Researcher: An arginine lies on a strand in the middle of this site, with other arginines close by. The target is a killer toxin-like beta/gamma crystallin domain-containing protein from Streptomyces, and the binder is an antibody Fv.

Target: MKVWHNSGKNTACFANAGVQDVDLPNAVKVSSGNNRIRFVVGGDIYTLDKWATKVDVEGQNKKLTRLRIF

Starting Fv: VH: EVKLVESGGGLVKPGGSLKLSCAASGFTFKKFEMSWIRQTPEKRLEWVATIYQNGDSAYYPDSVKGRFTISKDNARNTLYLQMSSLRSGDTALYYCTRFDAKYEYIDVWGQGTTVTVSS VL: DVLMTQTPLSLPVSLGDQASISCRSSQSLQDSDGTSDLEWYLQKPGQSPKLLIYKASNRFSGVPDRFSGSGSGTDFTLKISRVEAEDLGVYYCFQDLLFSETFGSGTKLEIK

Co-folded model of the target and the binder:
Amino acid sequence: MKVWHNSGKNTACFANAGVQDVDLPNAVKVSSGNNRIRFVVGGDIYTLDKWATKVDVEGQNKKLTRLRIF
Amino acid sequence: EVKLVESGGGLVKPGGSLKLSCAASGFTFKKFEMSWIRQTPEKRLEWVATIYQNGDSAYYPDSVKGRFTISKDNARNTLYLQMSSLRSGDTALYYCTRFDAKYEYIDVWGQGTTVTVSS
Amino acid sequence: DVLMTQTPLSLPVSLGDQASISCRSSQSLQDSDGTSDLEWYLQKPGQSPKLLIYKASNRFSGVPDRFSGSGSGTDFTLKISRVEAEDLGVYYCFQDLLFSETFGSGTKLEIK
């Protein structure tokens, strides 16, 4: 799982199955990689199958706060 | 045949401790998320703990957080639940369960082991 | 916390009747793909629970087609078109979408 945050200026990577609480401000893009994932951005829940990417088409300043790698 | 067998239940006084075991067979244990689910005397089903595939992280509801610890020994194909500071509300039949992460459902349940918390 | 409410708590039937069981959640169970992450489990007398329905309407392998699930969001229904003796027991709805795991209160299906 890879998250582009801080309006795309930074990236964070996560590989281990499980749930994590995180603080990734201004998340704009999330890729699942080799695992199905679930995450919370701006209070909304998103689920991606493996090898998928989500871009924030509405803009911004929303924080990714929790993620699950399956 | 996929099989889960719980053990270690019994009678314990309030404030006491107990460790449950679940022996797994018929599947690649290390690849599965595992959970403990309990059934109260009133027949309610309650989620107790989840441990993720490699055993490095776990998740708990507030009702047991800080009192219960789930662990898995992938070398021994065994899931554990360490319970402490037990209360009468922890009296239940405790099930070991396997989660299918692809379809996001519980596909295997053990027969359960009974824990009774009584003076 | 997500509250899962089932009605009725007890459902007496005659064999061959249609049965209908409701599950209501305090929060939407709709995922980002539009599906609802709601499951139904049956616990027959003296047995462990077994999966019947996943994602609101999909029958698990080996589950007879007399079982059907419907609903979305917060309101879900399990229907049994013709109740057989093997269908007796307690039915539970379940969610795991909301980073918490919650079972419904249970509905006991029993003979009149």

Modeller: That is Arg38, in company with Arg36, Arg66 and Arg68. Numbering is sequential along each chain; antibody residues carry VH or VL, and the rest are the target's. All structures and binding changes here are computed, not measured. Each step is compared with the baseline, the best design so far.

Researcher: VH p.Ala101Ile + VL p.Asp37Gly: good idea or bad?

Modeller: Good; predicted affinity rises, and both edits enter the baseline. In CDR-H3, VH Ile101 still packs against Phe70 and adds a backbone hydrogen bond to Arg36. VL Asp37 only grazed Arg38, so glycine sacrifices little. VL Lys55 also stops crowding the like-charged Arg36. Neither edit can take sole credit.

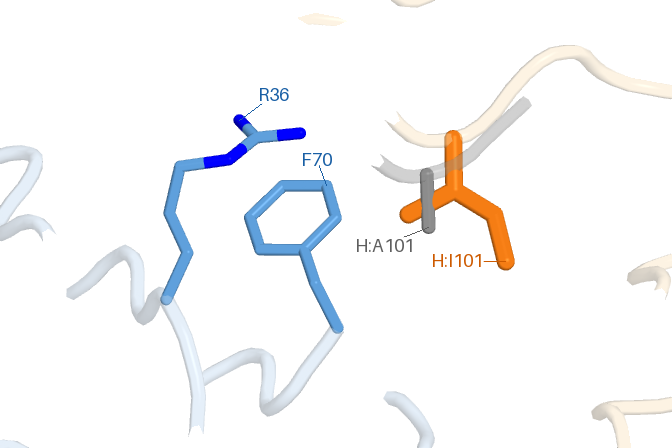
VH p.Ala101Ile beside Arg36 and Phe70, with the old side chain gray, the new orange and target residues blue. The close-ups each come from a single predicted structure, whose polar contacts are dashed; some don't hold up in repeat predictions, and the text doesn't count them.

Researcher: Sort VH p.Glu33Lys + VL p.Phe99Val: stronger binder, weaker or unchanged?

Modeller: Much weaker in the prediction, with no reliable pose. VH Glu33 formed a salt bridge with Arg68, which lysine would probably repel. VL Phe99, in CDR-L3, lay across Val19, Val40 and the strand arginines, a span valine is unlikely to cover.

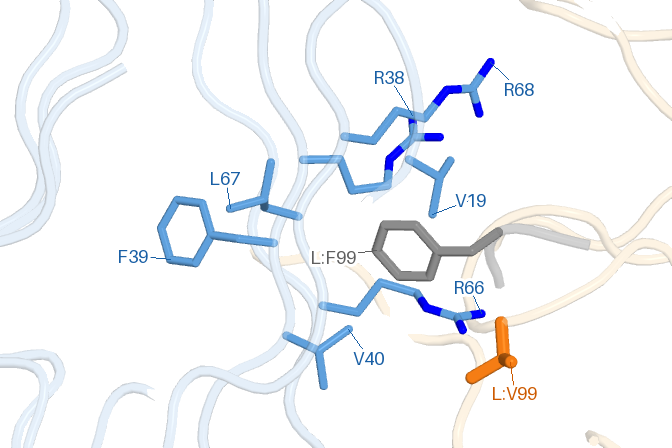
VL p.Phe99Val with Val19, Arg38, Val40, Arg66 and Arg68.

Researcher: Does VH p.Lys102Gln + VL p.Leu97Tyr gain or lose affinity?

Modeller: Neither; computed affinity is about the same, so the baseline stays. VH residue 102 only brushes Arg36 either way, and VL Tyr97 rests on Arg38 and Ile45 as leucine did.

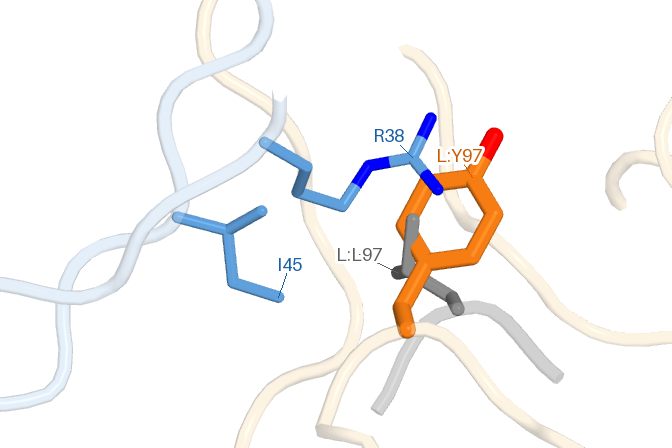
VL p.Leu97Tyr beside Arg38 and Ile45.

Researcher: Would the Fv fare worse or better with VL p.Asp31Gly + VL p.Leu97Lys?

Modeller: Far worse in the prediction, and the pose is uncertain. Glycine removes the CDR-L1 side chain that paired with Arg38 and hydrogen-bonded to Thr47. Lysine replaces a hydrophobic contact with a positive charge beside Arg38, plausibly compounding the loss.

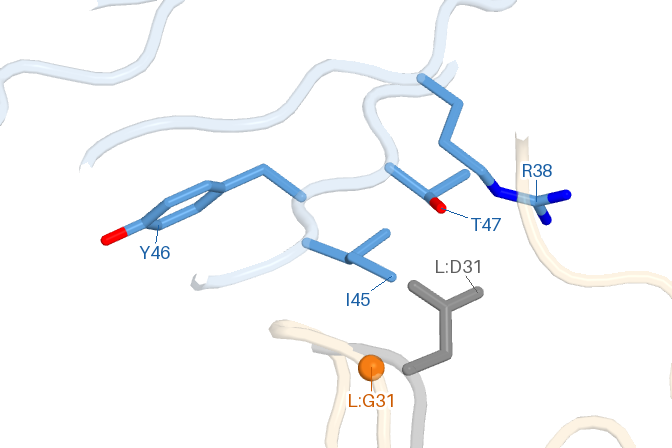
VL p.Asp31Gly with Arg38, Ile45, Tyr46 and Thr47.

Researcher: Is VL p.Asp31Ser + VL p.Phe99Ser a good idea?

Modeller: Neither good nor bad; predicted binding holds steady, and neither edit is kept. VL Ser31 loses the salt bridge but bonds to Thr47's side chain and backbone and touches Ile45. VL Ser99 retains only Val19. The new CDR-L1 contacts, including a backbone bond from VL Ser32 to Ile45, may offset the lost packing.

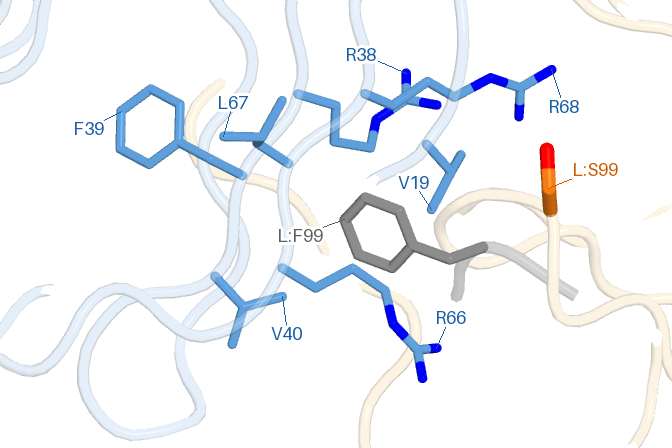
VL p.Phe99Ser with Val19, Arg38, Val40, Arg66 and Arg68.

Researcher: Which bin takes VH p.Tyr52Glu + VL p.Phe99Leu?

Modeller: Weaker predicted binder. In CDR-H2, VH Tyr52 covered Ala17, Gly18 and Val19, whereas glutamate hardly reaches this uncharged patch. VL Leu99 keeps just Val19 and Arg68. Since serine there was tolerated in another pairing, that smaller footprint may not be the cause.

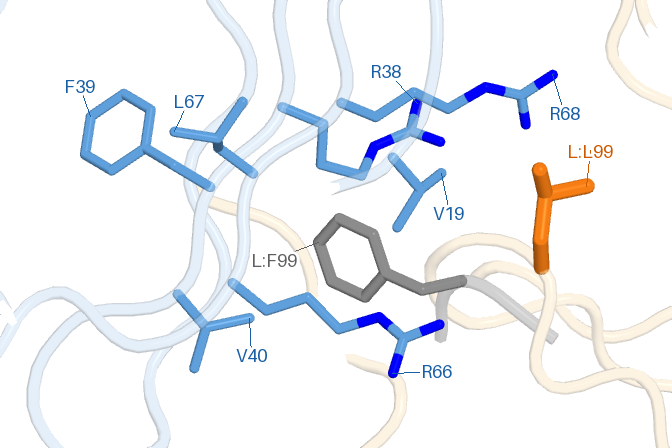
VL p.Phe99Leu with Val19, Arg38, Val40, Arg66 and Arg68.

Researcher: Is affinity gained or lost with VH p.Glu104Gln + VL p.Asp96Gly?

Modeller: Lost, by the prediction, with no dependable pose. VH Glu104 bridged Arg36 and Arg38 and leaned on Phe70; glutamine has its shape without its charge. VL Asp96 sat loosely near Arg38 and Arg68. Removing both acids probably weakens attraction to this basic face.

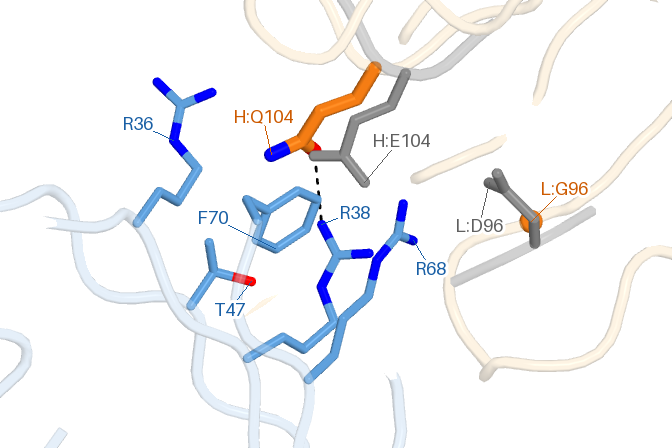
VH p.Glu104Gln + VL p.Asp96Gly with Arg36, Arg38, Thr47, Arg68 and Phe70.

Researcher: Better or worse with VH p.Glu104Asp + VL p.Asp31Ile?

Modeller: Predicted binding is far worse, and the placement is unreliable. Aspartate keeps the charge but may be too short to span Arg36 and Arg38. Isoleucine can neither pair with Arg38 nor offer Thr47 a side-chain hydrogen bond.

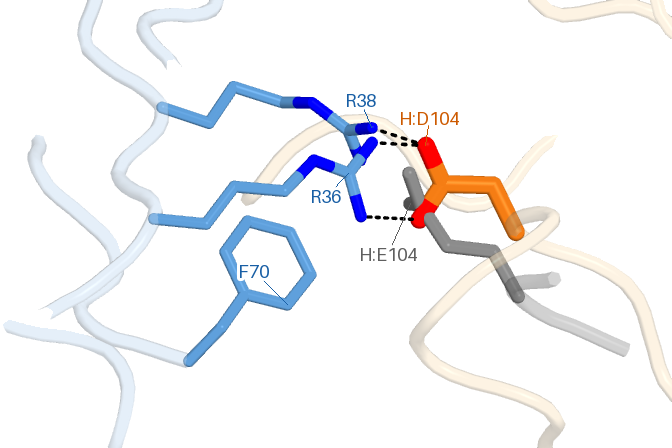
VH p.Glu104Asp beside Arg36, Arg38 and Phe70.

Researcher: Good or bad idea: VH p.Tyr52Arg + VH p.Ile101Val?

Modeller: Bad; predicted binding drops, with no trustworthy pose. Arginine trades the ring over Ala17 to Val19 for a positive charge facing an already basic site. Valine trims the side chain against Phe70, probably the milder change.

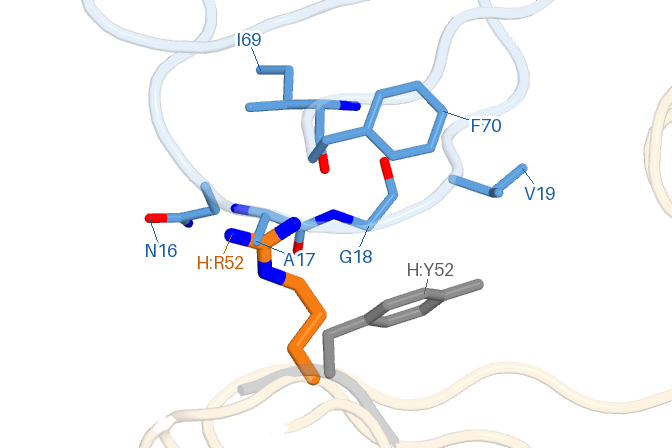
VH p.Tyr52Arg laid onto the baseline pose, near Ala17, Gly18 and Val19.

Researcher: Stronger, weaker or unchanged for VH p.Tyr59Phe + VL p.Leu97Ile?

Modeller: Essentially unchanged in the prediction, so neither is adopted. VH Phe59 still meets Val19, and VL Ile97 still meets Arg38 and Ile45. Similar hydrophobic surfaces seem to serve equally well.

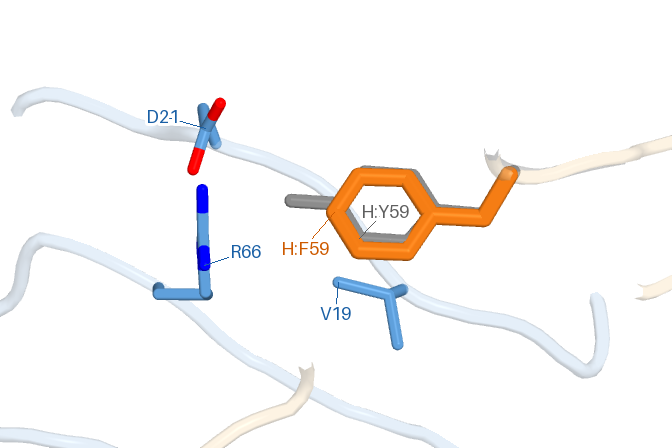
VH p.Tyr59Phe with Val19, Asp21 and Arg66.

Researcher: Does VH p.Glu104Leu + VL p.Asp31Asn gain affinity or lose it?

Modeller: It loses predicted affinity, and no pose is convincing. Both acids that paired with Arg38 become neutral, and leucine cannot bridge to Arg36 either. Lost charge pairing is the likely reason.

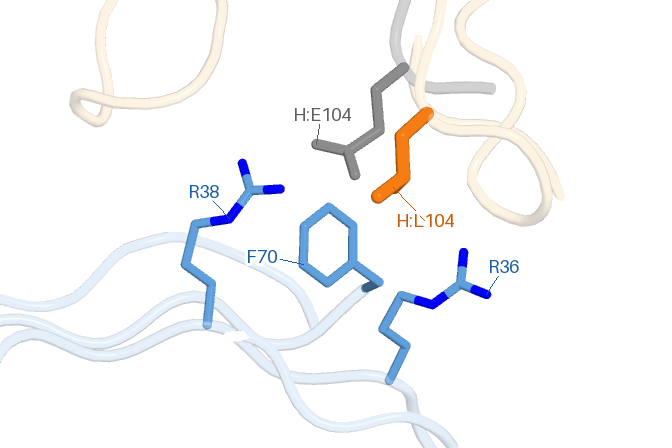
VH p.Glu104Leu beside Arg36, Arg38 and Phe70.

Researcher: Would VL p.Asp31Gly + VL p.Ser32Gly help or hurt?

Modeller: It hurts computed binding. The Arg38 salt bridge, the Thr47 hydrogen bonds and VL Ser32's packing on Tyr46 all go, leaving the glycines skimming the strand. A more flexible loop may add to the cost.

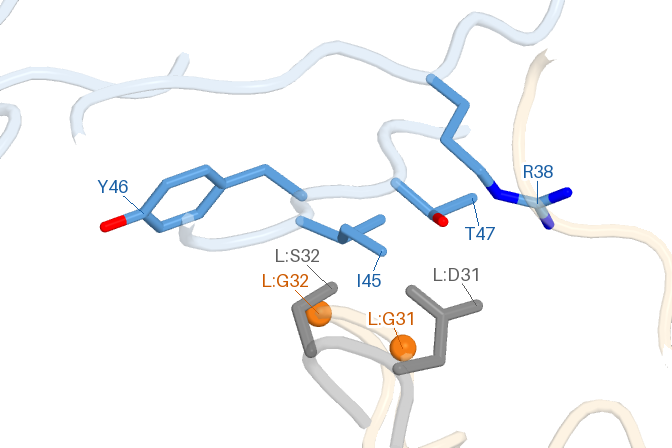
VL p.Asp31Gly + VL p.Ser32Gly with Arg38, Ile45, Tyr46 and Thr47.

Researcher: Is VL p.Phe99Met a good idea or a bad one?

Modeller: Good; predicted affinity rises, and this lone edit joins the baseline. Methionine gives up Val40 but keeps Val19, Arg38, Phe39 and Arg66 through Arg68. VL Asp96 gains a salt bridge to Arg68, VL Leu98 a backbone bond to Arg66, and VH Tyr59 contact with Asp21. The flexible side chain probably lets CDR-L3 settle more snugly.

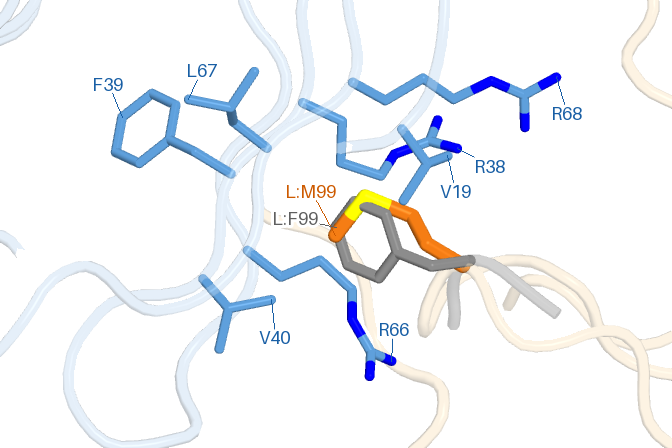
VL p.Phe99Met with Val19, Arg38, Phe39, Val40, Arg66 and Arg68.

Researcher: How would you sort VL p.Asp33Asn + VL p.Leu97Tyr?

Modeller: Stronger predicted binder; both are carried forward. VL Asp33 had no lasting contact, while asparagine hydrogen-bonds to Thr47's backbone. VL Tyr97 keeps Arg38 and Ile45. VL Asp31 exchanges its salt bridge for packing on Ile45 and Thr47. The tyrosine's earlier neutral pairing points toward the asparagine, though the background has changed.

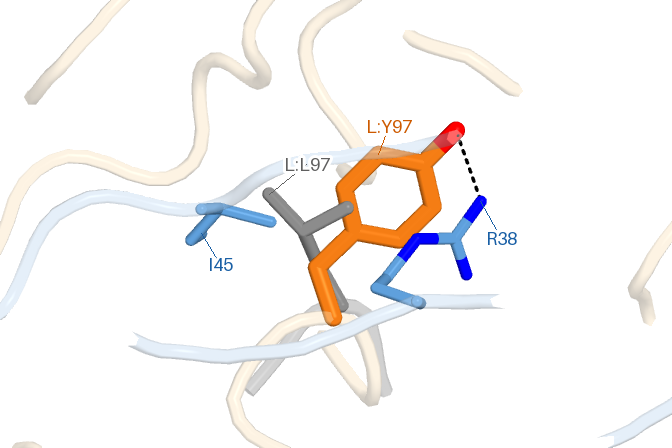
VL p.Leu97Tyr against Arg38 and Ile45.

Researcher: Gain or loss for VH p.Tyr52Ala + VH p.Ile101Tyr?

Modeller: Neither; predicted affinity is roughly conserved, and the baseline stands. VH Ala52 touches only Ala17. VH Tyr101 stays on Phe70 but loses the Arg36 backbone bond, while VH Phe99 gains contact with Phe70. The contacts don't fully explain why the losses cost so little.

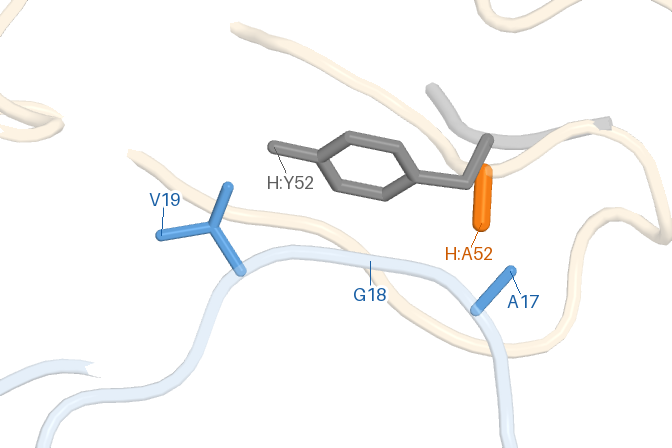
VH p.Tyr52Ala beside Ala17, Gly18 and Val19.

Researcher: Would the Fv be worse off or better off with VL p.Leu98Tyr?

Modeller: Far worse, the prediction says, with no credible pose. Leucine nestled against Ile45 while its backbone bonded to Arg66. The larger ring probably does not fit there and displaces the loop.

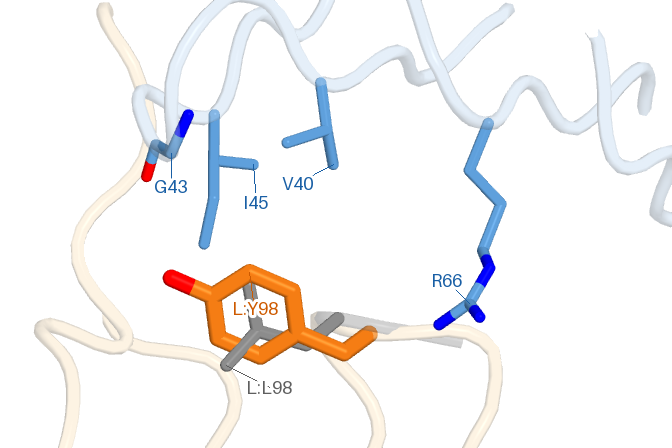
VL p.Leu98Tyr laid onto the baseline pose, near Val40, Gly43, Ile45 and Arg66.

Researcher: VH p.Tyr52Gln + VH p.Phe99Leu: good idea or bad?

Modeller: Bad; computed binding falls. VH Gln52 only grazes Ala17, VH Leu99 loses the ring's packing on Arg68, and VH Tyr59 lets go of Asp21. Given the tolerated alanine, VH position 52 may dislike long polar side chains more than it needs a ring, though every test involves a second edit.

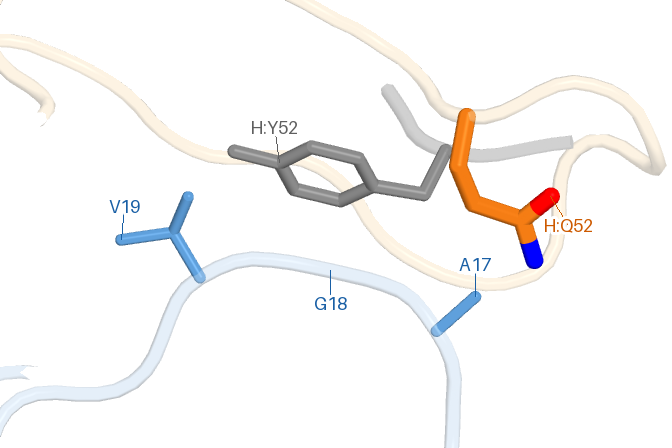
VH p.Tyr52Gln beside Ala17, Gly18 and Val19.

Researcher: Which bin for VL p.Ser32Asn + VL p.Ser100Lys?

Modeller: Stronger in the prediction, and both are kept. VL Asn32 preserves serine's bonds to the Ile45 and Thr47 backbone and its packing on Tyr46. VL Lys100 lies against Arg66, which serine scarcely reached. That packing may outweigh the like charges, but the contacts leave the gain unclear.

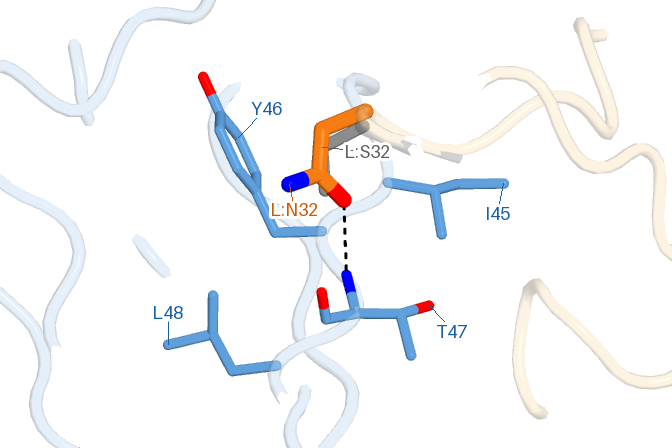
VL p.Ser32Asn with Ile45, Tyr46, Thr47 and Leu48.

Researcher: Which design is best overall?

Modeller: This one, with a confidently modelled interface and far better predicted binding than the start. It carries VH p.Ala101Ile and VL p.Ser32Asn + p.Asp33Asn + p.Asp37Gly + p.Leu97Tyr + p.Phe99Met + p.Ser100Lys.

Final Fv: VH: EVKLVESGGGLVKPGGSLKLSCAASGFTFKKFEMSWIRQTPEKRLEWVATIYQNGDSAYYPDSVKGRFTISKDNARNTLYLQMSSLRSGDTALYYCTRFDIKYEYIDVWGQGTTVTVSS VL: DVLMTQTPLSLPVSLGDQASISCRSSQSLQDNNGTSGLEWYLQKPGQSPKLLIYKASNRFSGVPDRFSGSGSGTDFTLKISRVEAEDLGVYYCFQDYLMKETFGSGTKLEIK

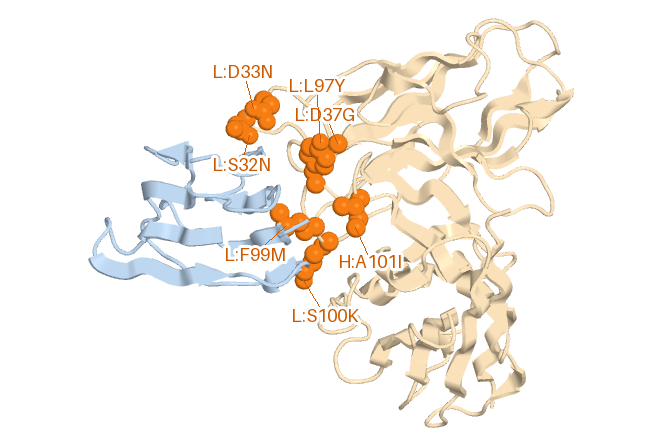
The final complex, target pale blue and binder pale orange, with side chains that differ from the start as orange spheres.

Researcher: What does this target want from a binder?

Modeller: The predictions favor acids facing its arginines: VH Glu104 at Arg36 and Arg38, and VH Glu33 and VL Asp96 at Arg68. They favor hydrophobic packing alongside, with flexible methionine at VL 99, leucine at VL 98, a hydrophobic or aromatic residue at VL 97, and VH Ile101 on Phe70. Along Ile45 to Thr47, they favor small hydrogen-bonding side chains at VL 31 to 33.

They disfavor tyrosine at VL 98 and, on evidence from paired edits, shortening or neutralizing VH Glu104, glycine or isoleucine at VL 31, and long polar residues at VH 52. Lysine looks risky at VH 33 and VL 97, although the best design accommodates it at VL 100.